Interviewer: The target is a KTSC domain-containing protein from Gammaproteobacteria: MTEWVSVSSTAICRIGYDAESMRMYIDFKDSDPVYTFCRVPENVFREFISARSVGRYYHQYIKDRYDC

The starting antibody Fv, numbered sequentially along each chain, is: VH: EVQLVESGAEVKKPGASVKVSCKASGYTSTNYFMHWVRQAPGQRLEWMGWIYFYSGTTKYSQKFQDRVTITRDTSASTAYMELSSLRSEDTAIYYCAREPPVIPGVPPDGLYNVMAYWGQGTLVTVSS VL: QSALTQPASVSGSPGQSITISCTGTSSDIGSGSRLSWFQQHPGKAPKLMLYDASKRPSGVSSRFSGSKSGNTASLTISGLQAEDEADYYCSSFIKGDDPVFGGGTKLTVL

The two are predicted to dock like this:
């Protein structure tokens, strides 16, 4: 179902992905809600969790692109 | 350049099914969304569903979800739309339309979530 | 399925400017939506003319411009030419939701 990956980041705790729905979830540090993103290709999720800087990747490639 | 070529016109009786194909050529990858959109004579464009070509993940319009099936064959670079339980109201031109590909790590230029490339259309006529 | 409202027809003379409106709800046209305009000549597939409300893909004339304010988008065609006679559709692609189309506007060049 949803694959959760803990990441090393000052801003993000973990990133979840559900390949059947193409939904991605981000659990931000110091924020209560888990944020949902839609129509996210699996290869984007894989690159995101493997990025040298997860926080910078989010800002450059995720933010404002996959909002539901 | 991307070209989408659809299968030929079809004539069907009520209650039958039709399957339209859409073959992509040019600079093709599998990392893109393909849509099916229909247009009855004199009517607006009507979205039916999309498929993410790489994974085969689909989303259907609520109107069509019980009768439409969208599939693809990655080795043939071809998407398919099958509509079952045909009625005369299903007489329409059926278009495939493709979004620009998603390329990981490349910043968007704003050309995303848009039906940028269209097939020529397939006329499906349903008559008793 | 939500619908975007367009005038049924507009007309203009060669050389004039015309504007086609597209009105929806805040969920259809608001700040989160991706708004596009398509041109469709008789017997042909739609062609993308504008995306993200105002941006032109390569190969589309600068005579085509667009704007969005509130729940209304506008397509403006300047220097009207005979070949601009076509049907024009707006479309809204809400992030993670279903695309919707306007009813279309028939442009006649007199």
């Amino acid at each position: 179902m949803t694959e959760w990956v803990s990441v090393s980041s000052t801003a993000i705790c973990r990133i979840g992905y559900d390949a059947e729905s193409m939904r991605m979830y981000i659990d931000f540090k110091d924020s209560d809600p888990v944020y949902t993103f839609c129509r996210v290709p699996e290869n984007v999720f894989r690159e995101f969790i493997s990025a040298r800087s997860v926080g910078r990747y989010y800002h450059q490639y995720i933010k404002d692109r996959y909002d539901c | 350049e991307v070209q989408l070529v659809e299968s030929g016109a079809e004539v069907k009786k009520p209650g039958a099914s039709v399957k339209v194909s859409c073959k992509a050529s040019g600079y093709t990858s599998t990392n893109y969304f393909m849509h099916w959109v229909r247009q009855a004579p004199g009517q607006r464009l009507e979205w039916m569903g999309w498929i993410y070509f790489y994974s085969g993940t689909t989303k259907y319009s609520q109107k069509f979800q019980d009768r439409v099936t969208i599939t693809r064959d990655t080795s043939a670079s071809t998407a398919y739309m099958e509509l079952s339980s045909l009625r005369s109201e299903d007489t329409a031109i059926y278009y495939c339309a493709r979004e620009p590909p998603v390329i990981p790590g490349v910043p968007p230029d704003g050309l995303y979530n848009v039906m940028a490339y269209w097939g020529q259309g397939t006329l499906v006529t349903v008559s008793s | 399925q939500s619908a975007l409202t367009q005038p049924a027809s507009v007309s203009g003379s060669p050389g004039q400017s015309i504007t086609i409106s597209c009105t929806g709800t805040s969920s259809d046209i608001g700040s989160g939506s991706r708004l596009s305009w398509f041109q469709q000549h008789p017997g042909k597939a739609p062609k993308l003319m504008l995306y993200d409300a105002s941006k032109r893909p390569s190969g589309v004339s600068s005579r085509f411009s667009g704007s969005k304010s509130g729940n209304t988008a506008s397509l403006t065609i300047s220097g009207l030419q005979a070949e601009d006679e076509a049907d024009y559709y707006c479309s809204s692609f809400i992030k993670g939701d279903d695309p919707v189309f306007g009813g279309g506007t028939k442009l006649t060049v007199l």

Designer: Every structure and binding outcome here is computed, and none is measured.

Interviewer: What is E to Y at heavy-chain position 99 likely to do to binding?

Designer: Likely diminish it. E99, in CDR-H3, forms a salt bridge with target R39, and with tyrosine no reliable pose emerges. Losing the negative charge probably matters, though the added bulk may too.

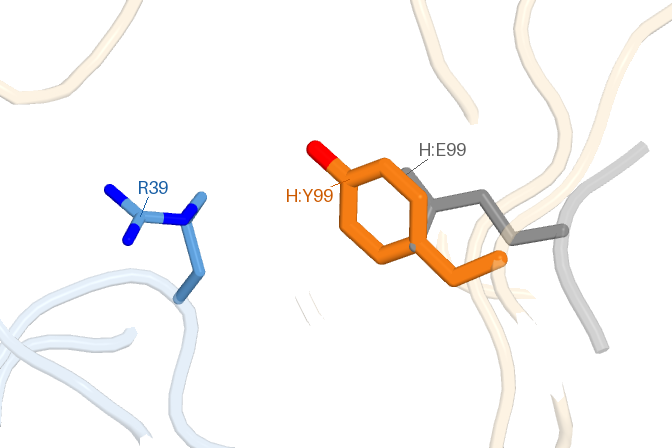
Heavy-chain E to Y at position 99 near target R39, with the old side chain gray, the new one orange and target residues blue. Here and below, any dashes link polar atoms that lie close in one sampled model; the text goes by what most predictions agree on, which may be fewer bonds.

Interviewer: How does T to V at heavy-chain position 57 compare with the starting template in affinity?

Designer: It is predicted to outperform it, and becomes the template. This CDR-H2 threonine rests against target M22; valine keeps that contact and also reaches E20. Swapping a hydroxyl for a methyl plausibly suits the greasy methionine.

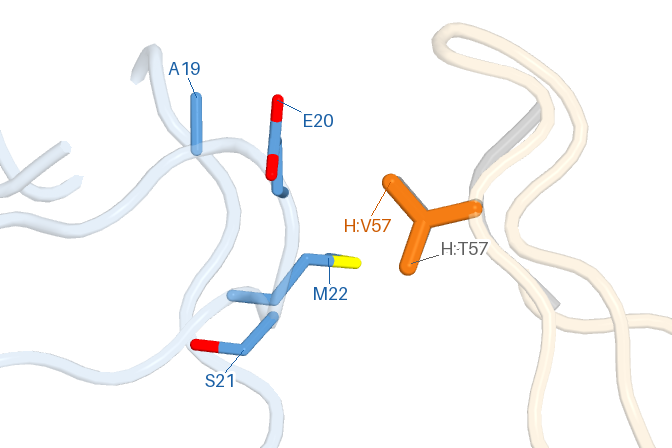
Heavy-chain T to V at position 57, with target E20 and M22.

Interviewer: Do heavy-chain N to I at position 31 and F to I at position 33 strengthen, weaken or preserve binding?

Designer: They weaken it greatly, by this estimate. In CDR-H1, N31 only grazes target N43, while F33 lies against M22 and R39. The variant has no dependable pose. I suspect the lost ring, but the substitutions aren't separated.

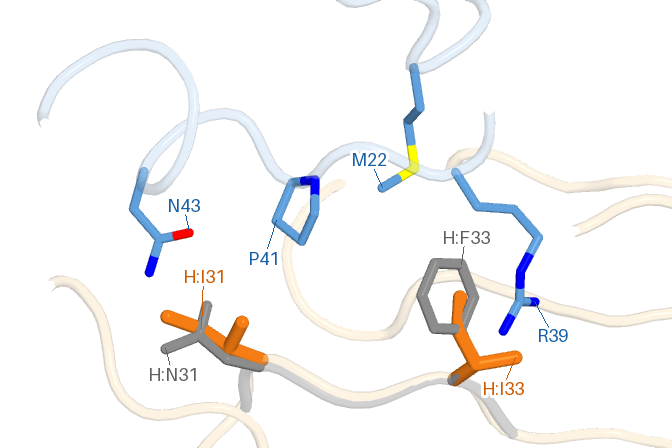
Heavy-chain N to I at position 31 and F to I at position 33, overlaid on the earlier pose beside target M22, R39 and N43.

Interviewer: Would heavy-chain V to R at position 57 and E to Q at position 99, with light-chain G to Y at position 96, change binding?

Designer: Yes, it is predicted to be much weaker, with no convincing pose. Arginine puts charge where valine meets target M22, glutamine cannot form the R39 salt bridge, and tyrosine adds bulk where glycine skims R39, D67 and C68. Any could contribute.

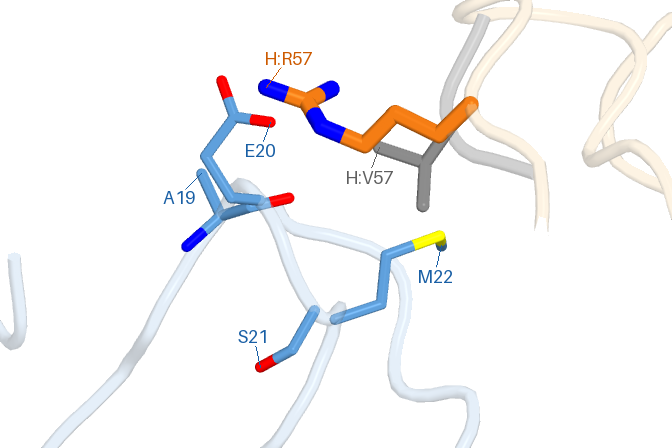
Heavy-chain V to R at position 57, with target E20 and M22.

Interviewer: Briefly: heavy-chain P to S at position 104, N to K at position 113, and binding?

Designer: The pair impairs it in the prediction. In CDR-H3, serine trades proline's packing on target N43, V44 and E47 for a hydrogen bond to E47. Lysine gives up asparagine's hydrogen bond to R39 for one to the D67 backbone, and heavy-chain V57 loses touch with E20. A positive charge near R39 may be unwelcome.

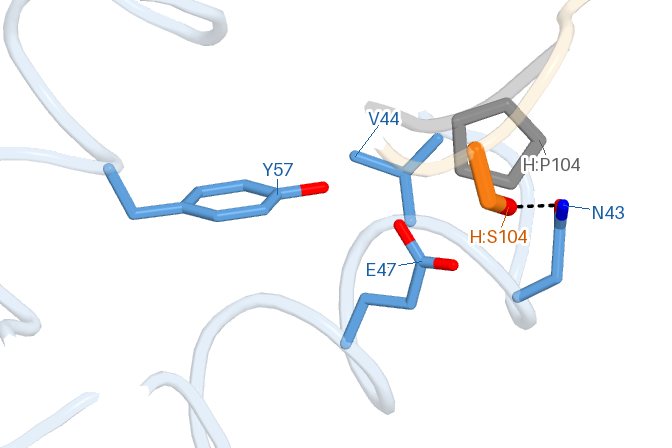
Heavy-chain P to S at position 104, with target N43, V44 and E47.

Interviewer: What are heavy-chain Y to R at position 52 and light-chain D to P at position 97 likely to do?

Designer: Likely diminish binding sharply. Y52 packs against target M22 and P41, while D97, in CDR-L3, pairs with R23 and touches C38. The design sacrifices both an aromatic surface and a salt bridge, and its placement is uncertain.

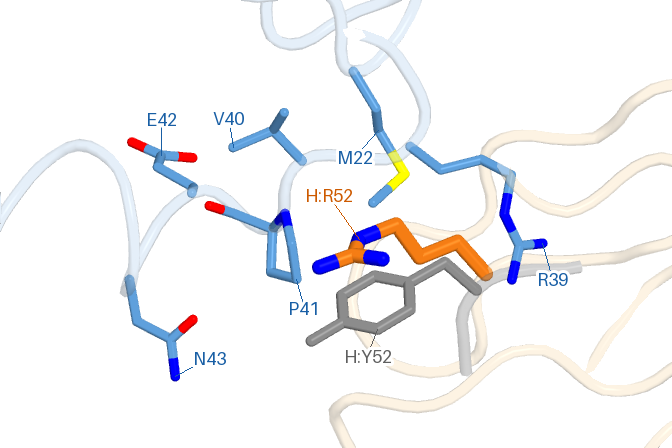
Heavy-chain Y to R at position 52, overlaid on the earlier pose near target M22 and P41.

Interviewer: How does heavy-chain F to E at position 33, with V to S at position 106, compare with the template?

Designer: Its predicted affinity falls far short, and no pose is trustworthy. V106 only brushes target Y61 and R65, so I suspect position 33 more. Glutamate might seem a partner for R39, but it cannot replace a ring against M22.

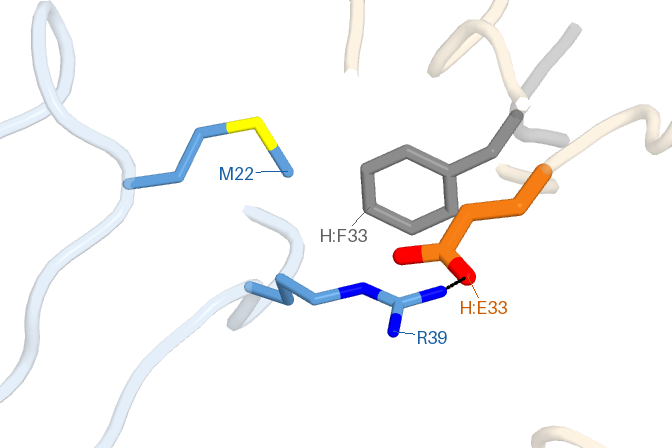
Heavy-chain F to E at position 33, with target M22 and R39.

Interviewer: What is your estimate for N to F at heavy-chain position 31 alone?

Designer: It preserves binding, by this estimate. Phenylalanine settles against target N43, which asparagine hardly reaches, and heavy-chain Y52 gains a hydrogen bond to N43. Those contacts bring no clear benefit, so the template stays.

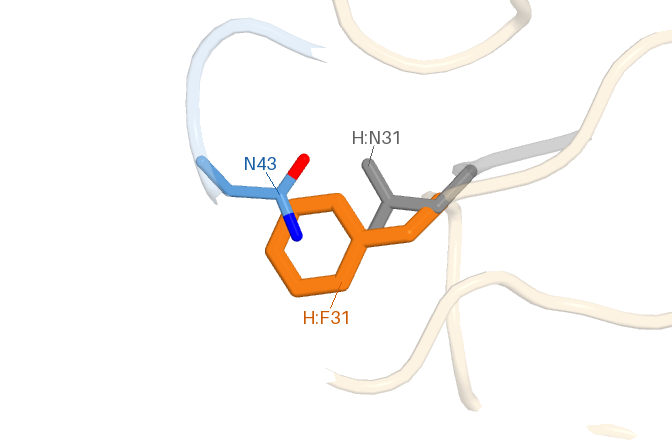
Heavy-chain N to F at position 31, with target N43.

Interviewer: Would heavy-chain Y to Q at position 52, with light-chain F to M at position 93, bind any differently?

Designer: Yes, far more weakly in the model, with no credible pose. The rings of Y52, against target M22 and P41, and F93, against R39, both go. Flexible side chains may be poor replacements for those flat surfaces.

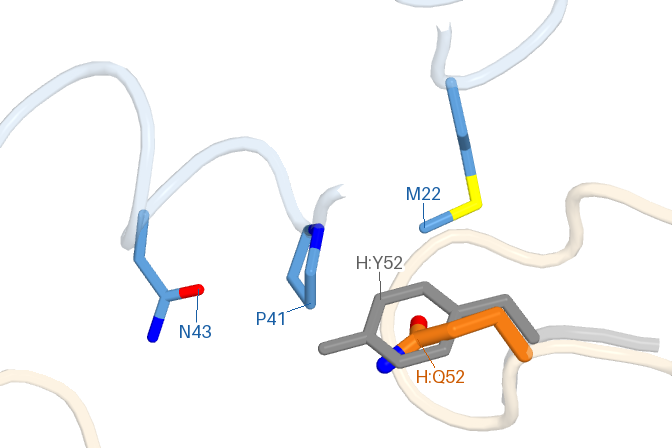
Heavy-chain Y to Q at position 52, with target M22, P41 and N43.

Interviewer: Briefly: heavy-chain N to F at position 31 with light-chain K to L at position 95?

Designer: That greatly improves predicted binding, and both enter the template. Lysine barely reaches target C68, whereas leucine nestles against C38, R39 and Y66. F31 again meets N43, heavy-chain Y52 bonds to N43 and F33 gains P41, though V57 loses E20. Since F31 alone changes little, leucine probably drives the gain, adding hydrophobic packing and removing a positive charge near R39.

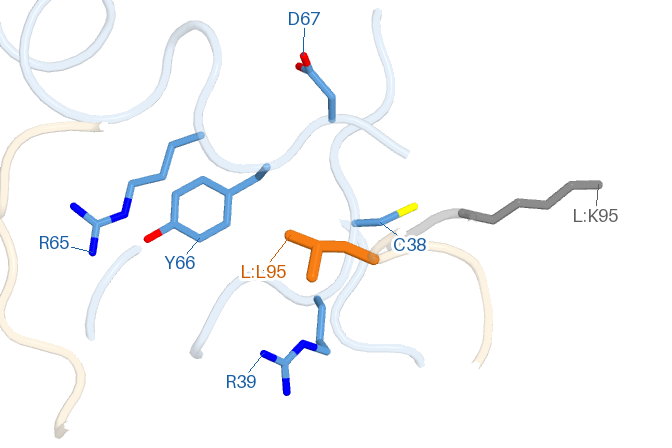
Light-chain K to L at position 95, with the old binder overlaid on the new pose beside target C38, R39 and Y66.

Interviewer: What are heavy-chain P to S at position 104 and Y to N at position 112, plus light-chain I to V at position 94, likely to do?

Designer: Likely enhance binding, and all three carry forward. Serine hydrogen-bonds to target E47, where proline only packs. Asparagine drops tyrosine's contact with R65, but heavy-chain P108 gains a backbone hydrogen bond there. Valine, like isoleucine, just skims C68. Heavy-chain F33 and V102 lose their packing on P41. Serine also appears in an earlier, poorer design, so I can't credit it alone.

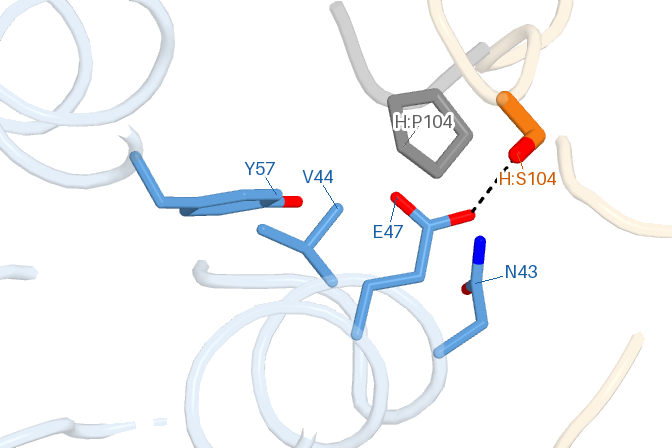
Heavy-chain P to S at position 104, with target N43, V44 and E47.

Interviewer: How does a design with heavy-chain F to P at position 31, P to D at position 108 and light-chain F to Y at position 93 compare?

Designer: It is predicted to fall far below the template, without a reliable pose. F31 covers target N43, P108 packs and bonds with R65, and F93 lies against R39. Moving prolines may reshape the loops, and tyrosine's hydroxyl may not fit, but the cause is unresolved.

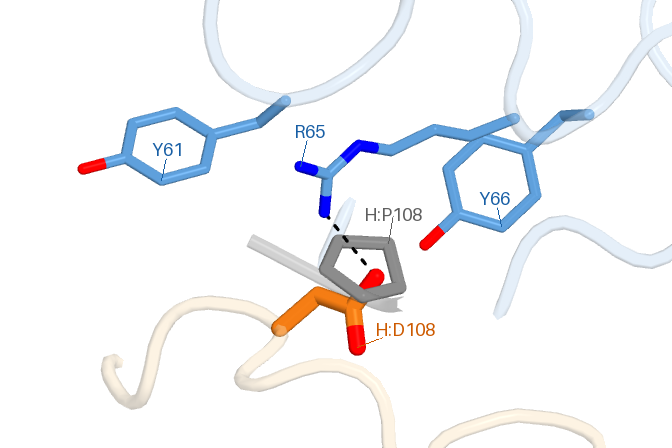
Heavy-chain P to D at position 108, with target Y61, R65 and Y66.

Interviewer: Does G to M at light-chain position 96 strengthen, weaken or preserve binding?

Designer: Preserves it, by this estimate. Glycine lightly touches target R23, C38 and C68. Methionine packs against C68, and heavy-chain P108 picks up Y66, without a clear gain. The template keeps glycine.

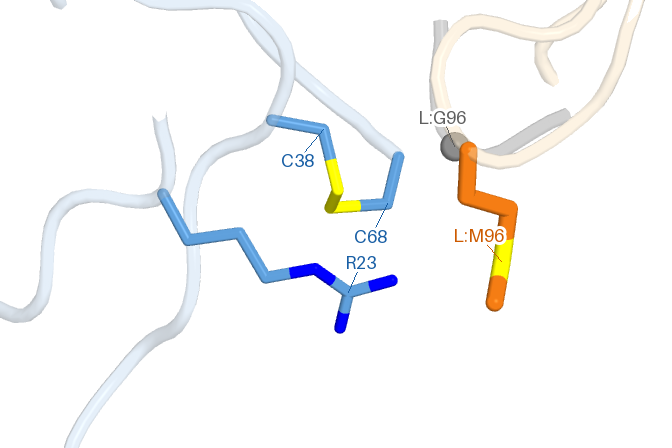
Light-chain G to M at position 96, with target R23, C38 and C68.

Interviewer: Would heavy-chain F to Y at position 33, with V to T at position 102, alter binding?

Designer: Yes, it is expected to be far weaker, with no settled pose. Each substitution introduces a hydroxyl: one where F33 meets target M22 and R39, the other where V102 grazes P41, N43 and V44. Burying an unpartnered hydroxyl is costly, which might explain it.

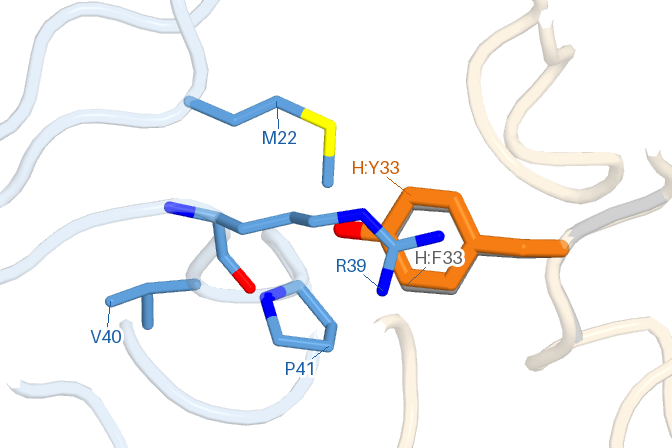
Heavy-chain F to Y at position 33, overlaid on the earlier pose near target M22, R39 and P41.

Interviewer: Briefly: G to S at light-chain position 96?

Designer: Essentially no predicted effect, so glycine stays. Serine goes beyond glycine's faint contacts, packing on target C68 and hydrogen-bonding to its backbone. As with methionine, engaging this terminal residue seems to add little.

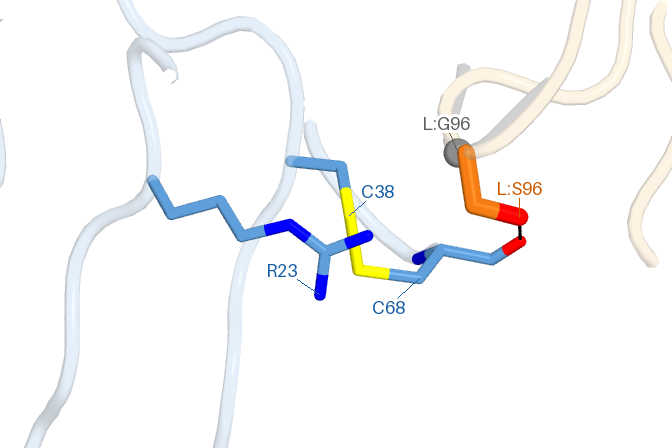
Light-chain G to S at position 96, with target R23, C38 and C68.

Interviewer: Which design is best overall?

Designer: The one carrying heavy-chain F31, V57, S104 and N112 with light-chain V94 and L95. It is predicted to bind far better than the start, with a confidently modelled interface: VH: EVQLVESGAEVKKPGASVKVSCKASGYTSTFYFMHWVRQAPGQRLEWMGWIYFYSGVTKYSQKFQDRVTITRDTSASTAYMELSSLRSEDTAIYYCAREPPVISGVPPDGLNNVMAYWGQGTLVTVSS VL: QSALTQPASVSGSPGQSITISCTGTSSDIGSGSRLSWFQQHPGKAPKLMLYDASKRPSGVSSRFSGSKSGNTASLTISGLQAEDEADYYCSSFVLGDDPVFGGGTKLTVL

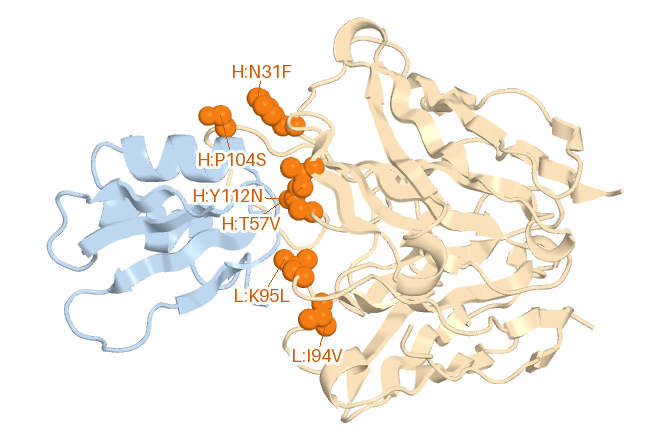
The final complex, with the target pale blue, the binder pale orange and the substituted side chains as orange spheres.

Interviewer: What does this target want from a binder?

Designer: The predictions favor surrounding target R39 with an acid at heavy-chain 99, a neutral hydrogen-bonding partner at heavy-chain 113, and rings at heavy-chain 33 and 50 and light-chain 93. They also favor leucine at light-chain 95, against R39 and Y66. Target M22 and P41 suit aromatic or nonpolar cover, with heavy-chain Y52 on both and V57 on M22. Heavy-chain S104, G105, P107 and P108 hold the stretch of surface formed by E47, Y61 and R65.

They argue against losing the acid, adding positive charge near R39, or altering heavy-chain F33, Y52 or light-chain F93, even conservatively, though most of that evidence comes from combined substitutions. Extra contacts with target N43 or C68 alone offer little predicted benefit.